Substitution analysis of a minibinder against a Streptomyces DUF4279 protein

The starting design was a 63-residue minibinder, modelled with one strand paired against a strand of its target, a DUF4279 domain-containing protein from Streptomyces, and its helix resting on a neighbouring, largely nonpolar surface.

Target sequence: MQWDHEEGTWAETGVQLVVRKADLDPSLLAEVIRTPPTSLSVPDADSRRAGQPQEGVWSLAVHKRYPGGVNEQFLELLTQIEPYSSEINHLAAQGYEVTISVTGFVGNGSSFTLTPDVVSRMAALNVPLTVSPSTSDR

Starting binder sequence: MKYELTIEFISSDEKFSITFIKEIDEDDSINIIEKFDALEVLKIFSKKGVKELDIIISIKEIN

Predicted complex (target, then binder):
């Protein structure tokens, strides 16, 4: 069992662009972001007719297993999506929730370092960033 | 059981820290996922001309 309280790098990290909307249009997103998603979930018509809002989710994930490097994952994601930064930022005006998340299993004092290049490019991209650690030992 | 989650952003002599308290069920270990928009922190460090930015996550059981 890997120990979730060990200091050091995150384990099983991932960085992803996540685009959400109740009536998410996959054809629109394919035109806006010309990189295929790693995951796509679209609510069917029966679910929407039942009156329960269900959210469509489009995501593009960059995962590195071992020896995971979060900065490298950010660099790869930026390479894939920066050409569409204007289009991505316009999605929010169309009612899409657009975020970038970094995930991984953490112990006490787990850390990662972002280079100045990544910090400035993320700031310029202007997409909200979520840090979502997990302590699950399964 | 309650956990204190701290996220620290450190560069040179600048530091930003934010702390959350979450309760999770010990037998059904649940991922602690905290929505926190770090972009505003990155913008602050970017404006200051940051060299490198260390992001440190600490989890502490509270008794």
């Amino acid at each position: 069992m890997q120990w979730d309280h060990e200091e050091g790098t995150w384990a099983e990290t991932g960085v992803q662009l996540v685009v959400r909307k109740a009536d998410l249009d996959p054809s629109l997103l394919a035109e806006v972001i010309r990189t295929p998603p790693t995951s796509l979930s679209v609510p069917d018509a029966d679910s929407r007719r039942a009156g329960q809002p269900q959210e469509g989710v489009w995501s593009l994930a960059v995962h590195k297993r071992y020896p995971g490097g979060v900065n490298e994952q950010f660099l790869e994601l930026l390479t894939q999506i920066e050409p569409y930064s204007s289009e991505i930022n316009h999605l929010a005006a169309q009612g899409y929730e657009v975020t970038i998340s970094v995930t991984g299993f953490v112990g006490n004092g787990s850390s990662f370092t972002l280079t100045p290049d990544v910090v400035s490019r993320m700031a310029a991209l202007n997409v909200p960033l979520t840090v979502s650690p997990s302590t699950s030992d399964r | 059981m309650k956990y204190e989650l701290t996220i620290e952003f450190i560069s040179s002599d600048e530091k930003f820290s934010i702390t959350f308290i979450k309760e999770i069920d010990e037998d059904d270990s649940i991922n602690i996922i905290e929505k926190f928009d770090a972009l505003e922190v990155l913008k602050i460090f970017s404006k200051k001309g940051v060299k490198e930015l260390d992001i440190i996550i600490s989890i502490k059981e509270i008794n």

Binder Leu53, Ile55 and Ile57, in the fourth strand, formed backbone hydrogen bonds along target Gly109 to Leu114. The binder's helix and preceding loop covered target residues between Met122 and Leu129. All structures and binding outcomes described here were computed, not measured. Each mutant carried substitutions in the binder and was compared with its parent, the best design so far, termed the incumbent.

1. I32M and F36L altered a strand residue grazing target Pro133 to Thr135 and a loop residue grazing target Leu129 to Val131. The pair was expected to leave binding essentially as it was. Met32 made no stable contact and Leu36 only brushed target Leu129, suggesting that little had depended on either original side chain.

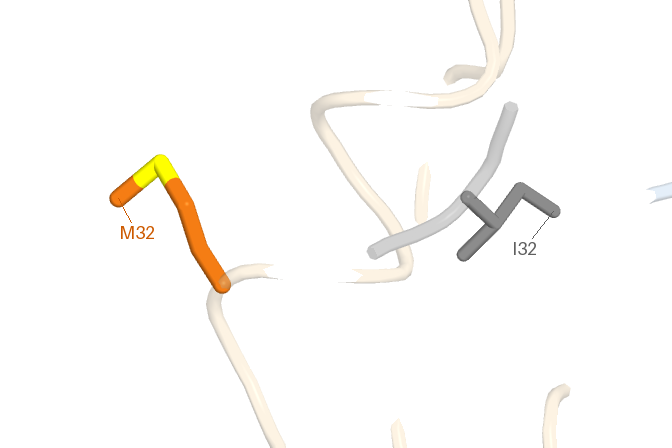
I32M, with the old binder overlaid on the new pose and no target residue near enough to draw; close-ups show old side chains gray, new ones orange and target residues blue. The close-ups each come from a single predicted structure, whose polar contacts are dashed; the text goes by what most predictions agree on, which may be fewer bonds.

2. K35H changed a loop lysine brushing target Thr130, and D54E a strand aspartate hydrogen-bonded to target Thr113. Of incumbent and mutant, neither was predicted to be the clearly better binder. His35 lacked a steady partner and Glu54 lost the hydrogen bond, which therefore seemed dispensable.

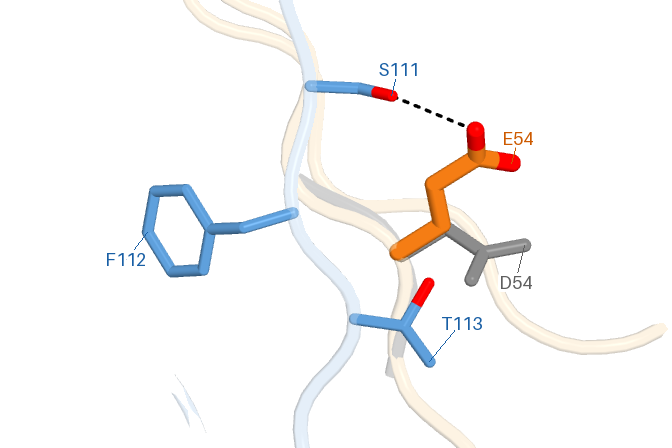
D54E beside target Ser111, Phe112 and Thr113.

3. I32Y replaced the peripheral isoleucine, and L39F a helix leucine lying against target Asn126, Val127 and Pro128. Predicted binding deteriorated relative to the incumbent. Tyr32 found no partner, while Phe39 additionally reached target Ala123 and binder Lys43 lost its hydrogen bond to target Asn126. The ring may have crowded this site.

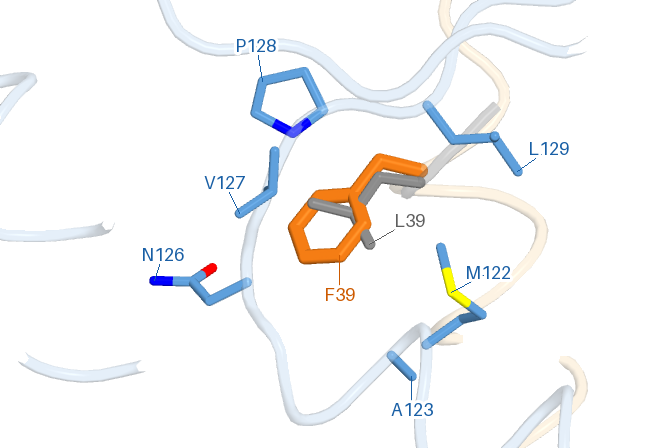
L39F among target Ala123, Asn126, Val127 and Pro128.

4. S29H altered a loop serine with no steady contact, and D37F a loop aspartate that touched target Pro128 and hydrogen-bonded to the Leu129 backbone. For modelled binding, the pair was roughly neutral. His29 grazed target Asp137, while binder Phe37 and Phe36 met target Thr130 and Val131 respectively, perhaps offsetting the loss of the aspartate's interactions and of contacts with target Gly109.

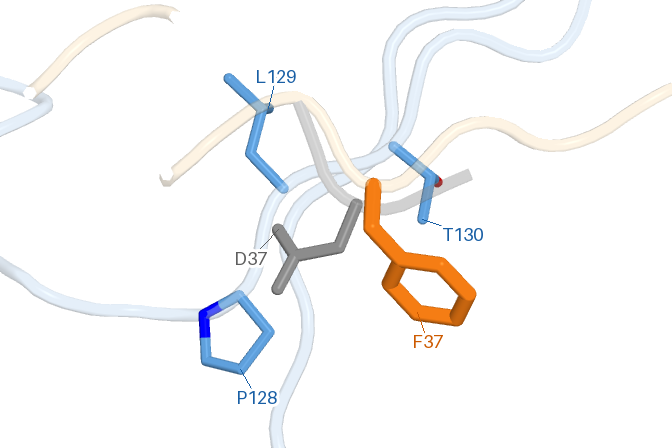
D37F beside target Pro128, Leu129 and Thr130.

5. D37S and L39N replaced two residues bearing on target Pro128. The calculation gave weaker binding. Both new side chains only skimmed the target, and polar asparagine was probably a poor substitute for leucine against target Val127 and Pro128.

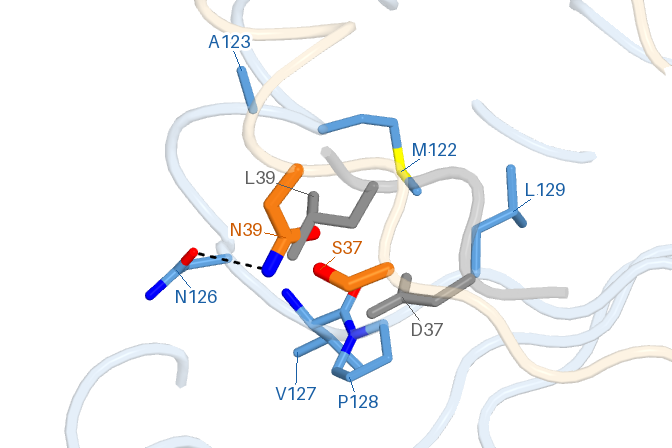
L39N and D37S near target Asn126 to Leu129.

6. K43V removed a helix lysine contacting target Ala123 and Asn126, and E52F a loop glutamate resting on target Thr113. Together they were expected to weaken binding greatly. The mutant could not be placed reliably on the target, so no contacts could explain the loss.

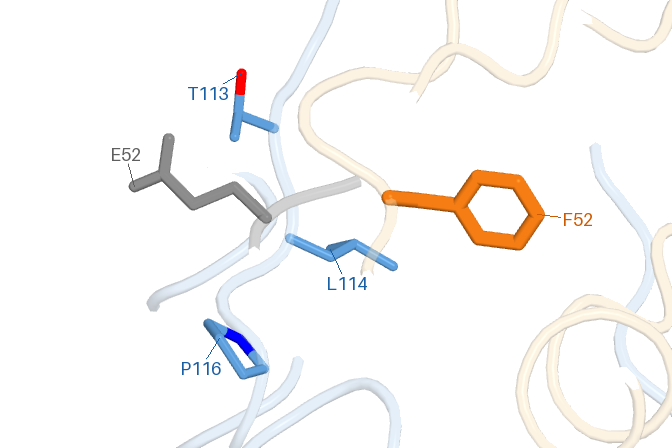
E52F overlaid on the earlier pose, with target Thr113, Leu114 and Pro116.

7. I33L changed a loop residue grazing target Ser132 and Pro133, and E52N the glutamate on target Thr113. Of the two designs, the better predicted binder was the mutant, which became the incumbent. Leu33 formed a backbone hydrogen bond with target Pro133 and packed against Thr135, while Asn52 retained the glutamate's contact. Leucine, unbranched at its beta carbon, may have let the loop settle closer, although neither substitution was tested alone.

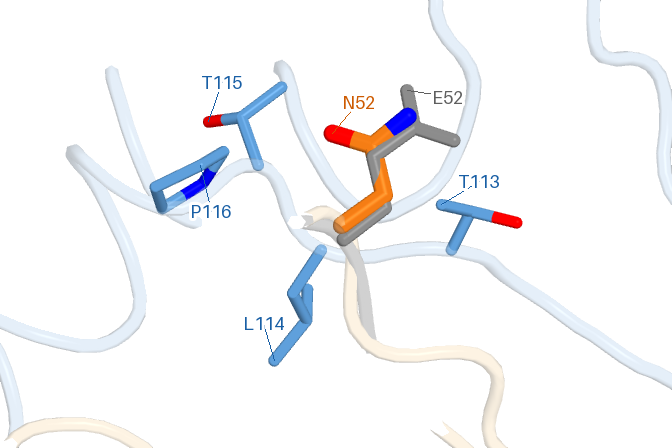
E52N beside target Thr113 to Pro116.

8. S29F replaced a serine now brushing target Ser136, and A38S a loop alanine packed against and backbone-bonded to target Leu129. Modelled binding fell below that of the incumbent. Ser38 kept both interactions, Phe29 met target Thr135, and binder Ile57 exchanged target Val106 for Val131. A hydroxyl beside the target's leucine may have been unfavourable, but the contacts gave no clear cause.

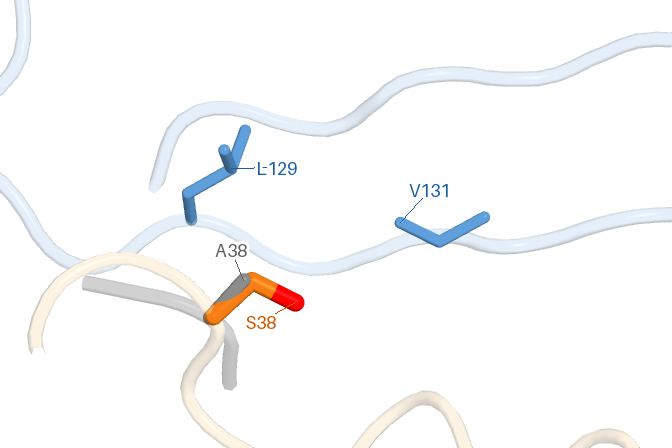
A38S beside target Leu129 and Val131.

9. S29T and N52I altered the loop residues beside target Ser136 and Thr113, respectively. For predicted binding, the pair was severely detrimental. The binder adopted another orientation, with Thr29 on target Thr130 and Ile52 on target Pro116. Taken with mutant 6, this hinted that position 52 tolerated hydrophobic side chains poorly.

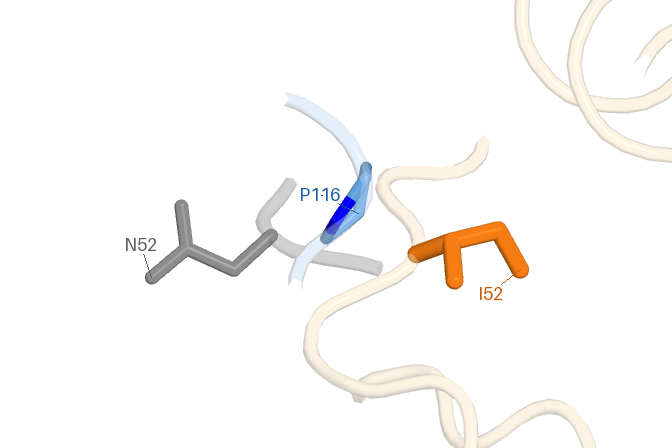
N52I with target Pro116, the old binder overlaid on the new pose.

10. F36L changed a residue now backbone-bonded to target Val131, and D37V the aspartate engaging target Pro128 and Leu129. Computed binding was weaker. Leu36 touched target Val131 without the hydrogen bond, and Val37 made no lasting contact. Because F36L had been tolerated in mutant 1, valine was the likelier cause, though the parent design differed.

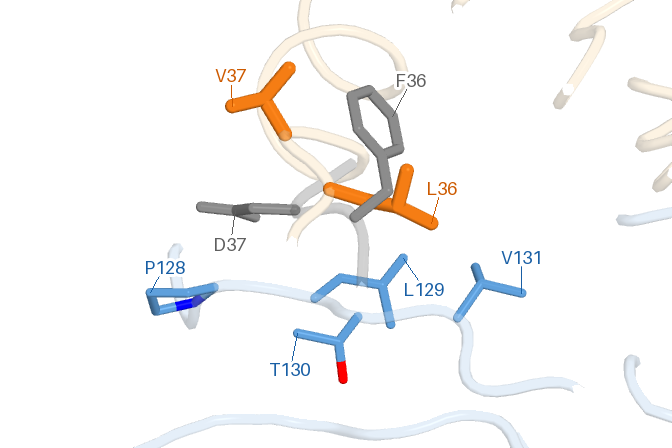
F36L and D37V along target Pro128 to Val131.

11. I55W replaced a strand isoleucine backbone-paired with target Phe112 and nestled against Phe112 and Leu114; I56T replaced its neighbour on target Ser111. These substitutions were expected to weaken binding sharply. No dependable arrangement of the complex emerged. Tryptophan was plausibly too large to preserve the strand pairing.

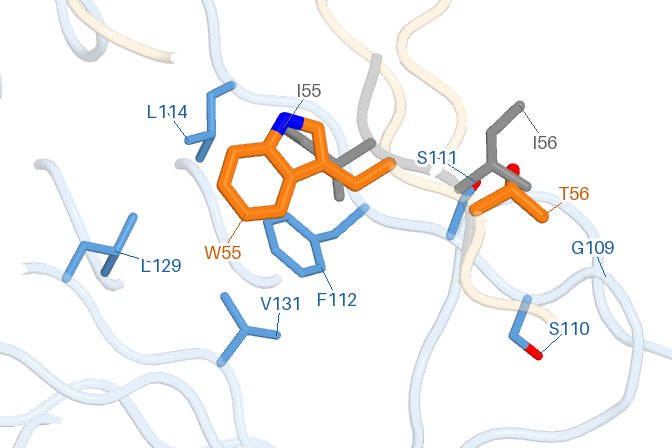
I55W and I56T with target Ser111, Phe112, Leu114, Leu129 and Val131.

12. I32D and F36K placed charges at one position grazing target Ser132 to Ser134 and another backbone-bonded to target Val131. Between mutant and incumbent, the prediction favoured the incumbent. Neither new residue held a contact. Binder Lys35 gained a salt bridge to target Glu97, but binder Asp37 and Ala38 lost their hydrogen bonds to target Leu129, suggesting a displaced loop.

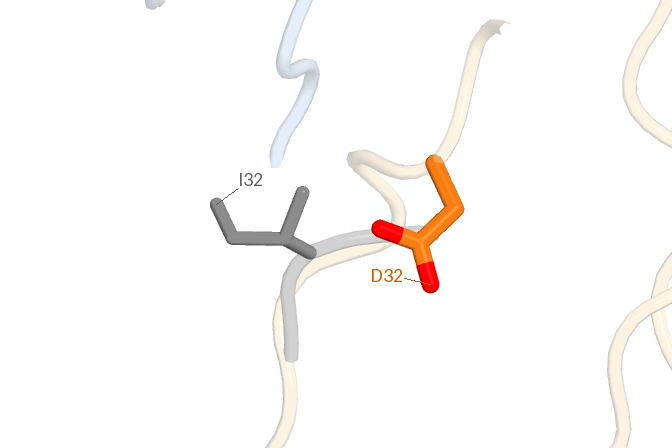
I32D, with the old binder overlaid on the new pose and no target residue within drawing range.

13. D54T changed the aspartate hydrogen-bonded to target Thr113, and S58Y a strand serine skimming target Gly109. Predicted binding improved over the incumbent, and this mutant succeeded it. Thr54 preserved the hydrogen bond, while Tyr58 lay against target Gly109. Threonine's preference for strands and a ring covering the exposed glycine backbone could each have contributed.

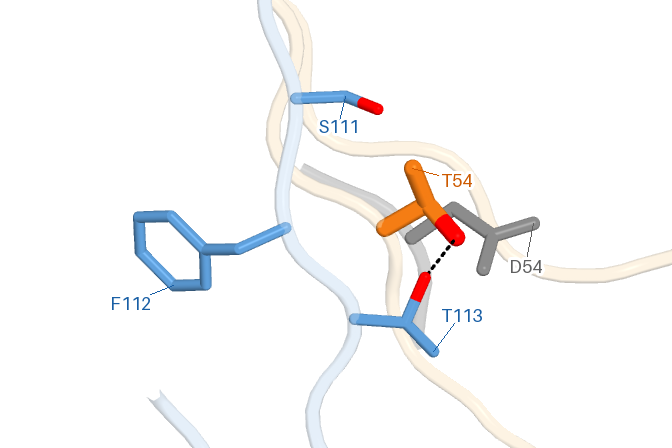
D54T beside target Ser111, Phe112 and Thr113.

14. S29F replaced a serine now backbone-bonded to target Asp137, and I56V shortened a side chain on target Gly109 and Ser111. For modelled binding, the pair was detrimental. Val56 kept those contacts, but Phe29 shifted to target Thr135, and binder Asn31 and Leu33 lost backbone bonds to target Thr135 and Pro133. Loosening of this segment was the likely cost.

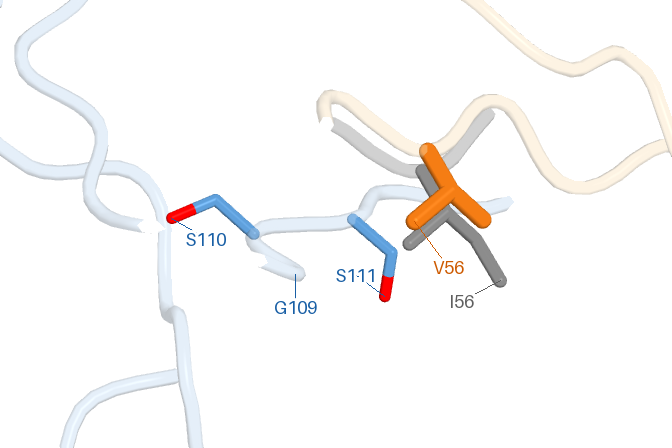
I56V beside target Gly109, Ser110 and Ser111.

15. I32G and K51D altered residues only lightly touching target Ser132 to Ser134 and Pro116, respectively. The computation indicated weaker binding. Asp51 still grazed the proline, but Gly32 had no steady contact, and binder residues 29 to 31 lost interactions with target Asp137, Phe105 and Thr135. Glycine's flexibility may have destabilised the strand.

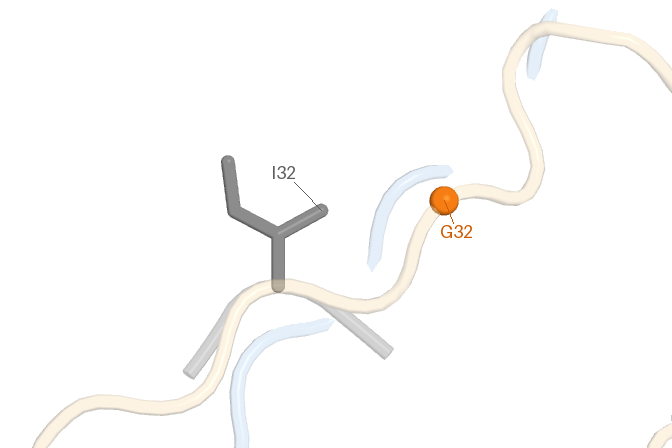
I32G, with the old binder overlaid on the new pose and no target residue close enough to show.

16. S29F and K51D were combined, at the serine bonded to target Asp137 and the loop lysine near target Pro116. They were expected to weaken binding. Both new residues made only glancing contact, and backbone bonds to target Pro133, Thr135 and Asp137 disappeared. The same losses in mutant 14 implicated Phe29 without clearing Asp51.

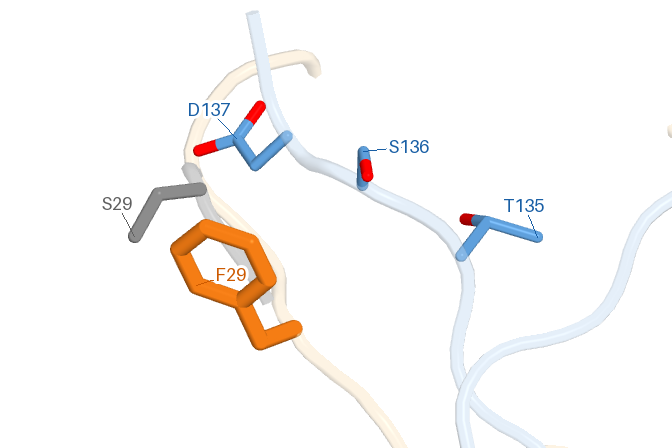
S29F with target Thr135, Ser136 and Asp137, the old binder overlaid on the new pose.

17. N31D changed a strand residue backbone-paired with target Thr135, and L42I a helix leucine against target Val119, Met122 and Leu129. Of the two designs, the incumbent was the better predicted binder. Asp31 lost its pairing, as did binder Ser29, and Ile42 traded target Met122 for Ala123. Either the added charge or beta branching within the helix could have been responsible.

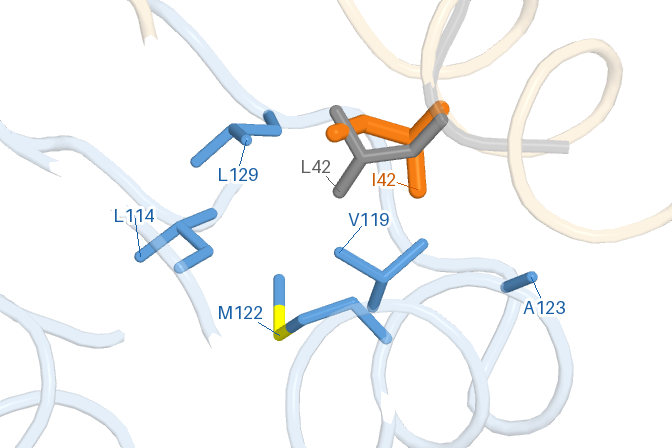
L42I among target Leu114, Val119, Met122, Ala123 and Leu129.

The best design overall was mutant 13, which carried I33L, E52N, D54T and S58Y and was predicted to bind far better than the starting design.

Final binder sequence: MKYELTIEFISSDEKFSITFIKEIDEDDSINILEKFDALEVLKIFSKKGVKNLTIIIYIKEIN

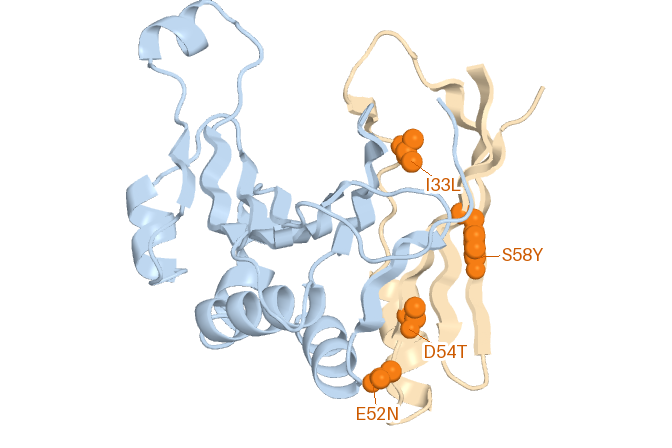
The final complex, with the target pale blue, the binder pale orange and side chains differing from the start as orange spheres.

The predictions favoured a binder that paired its backbone with two stretches of the target: binder residues 53 to 57 along target Gly109 to Leu114, and binder residues 29 to 38 along target Leu129 to Asp137. Medium-sized aliphatic side chains at binder positions 33, 39, 42, 53, 55 and 57 supplied much of the packing. The preferred design also had alanine at 38, a polar residue at 52, a ring at 58, and hydrogen-bonding side chains at 37, 43 and 54, although those at 37 and 54 were sometimes replaceable.

The predictions disfavoured mutants with phenylalanine at 29, glycine or aspartate at 32, an aromatic or polar residue at 39, a hydrophobic residue at 52, or tryptophan at 55. Because substitutions came in pairs, these individual preferences remained inferences. More generally, a new side-chain contact seldom made up for lost backbone pairing in the predicted complexes.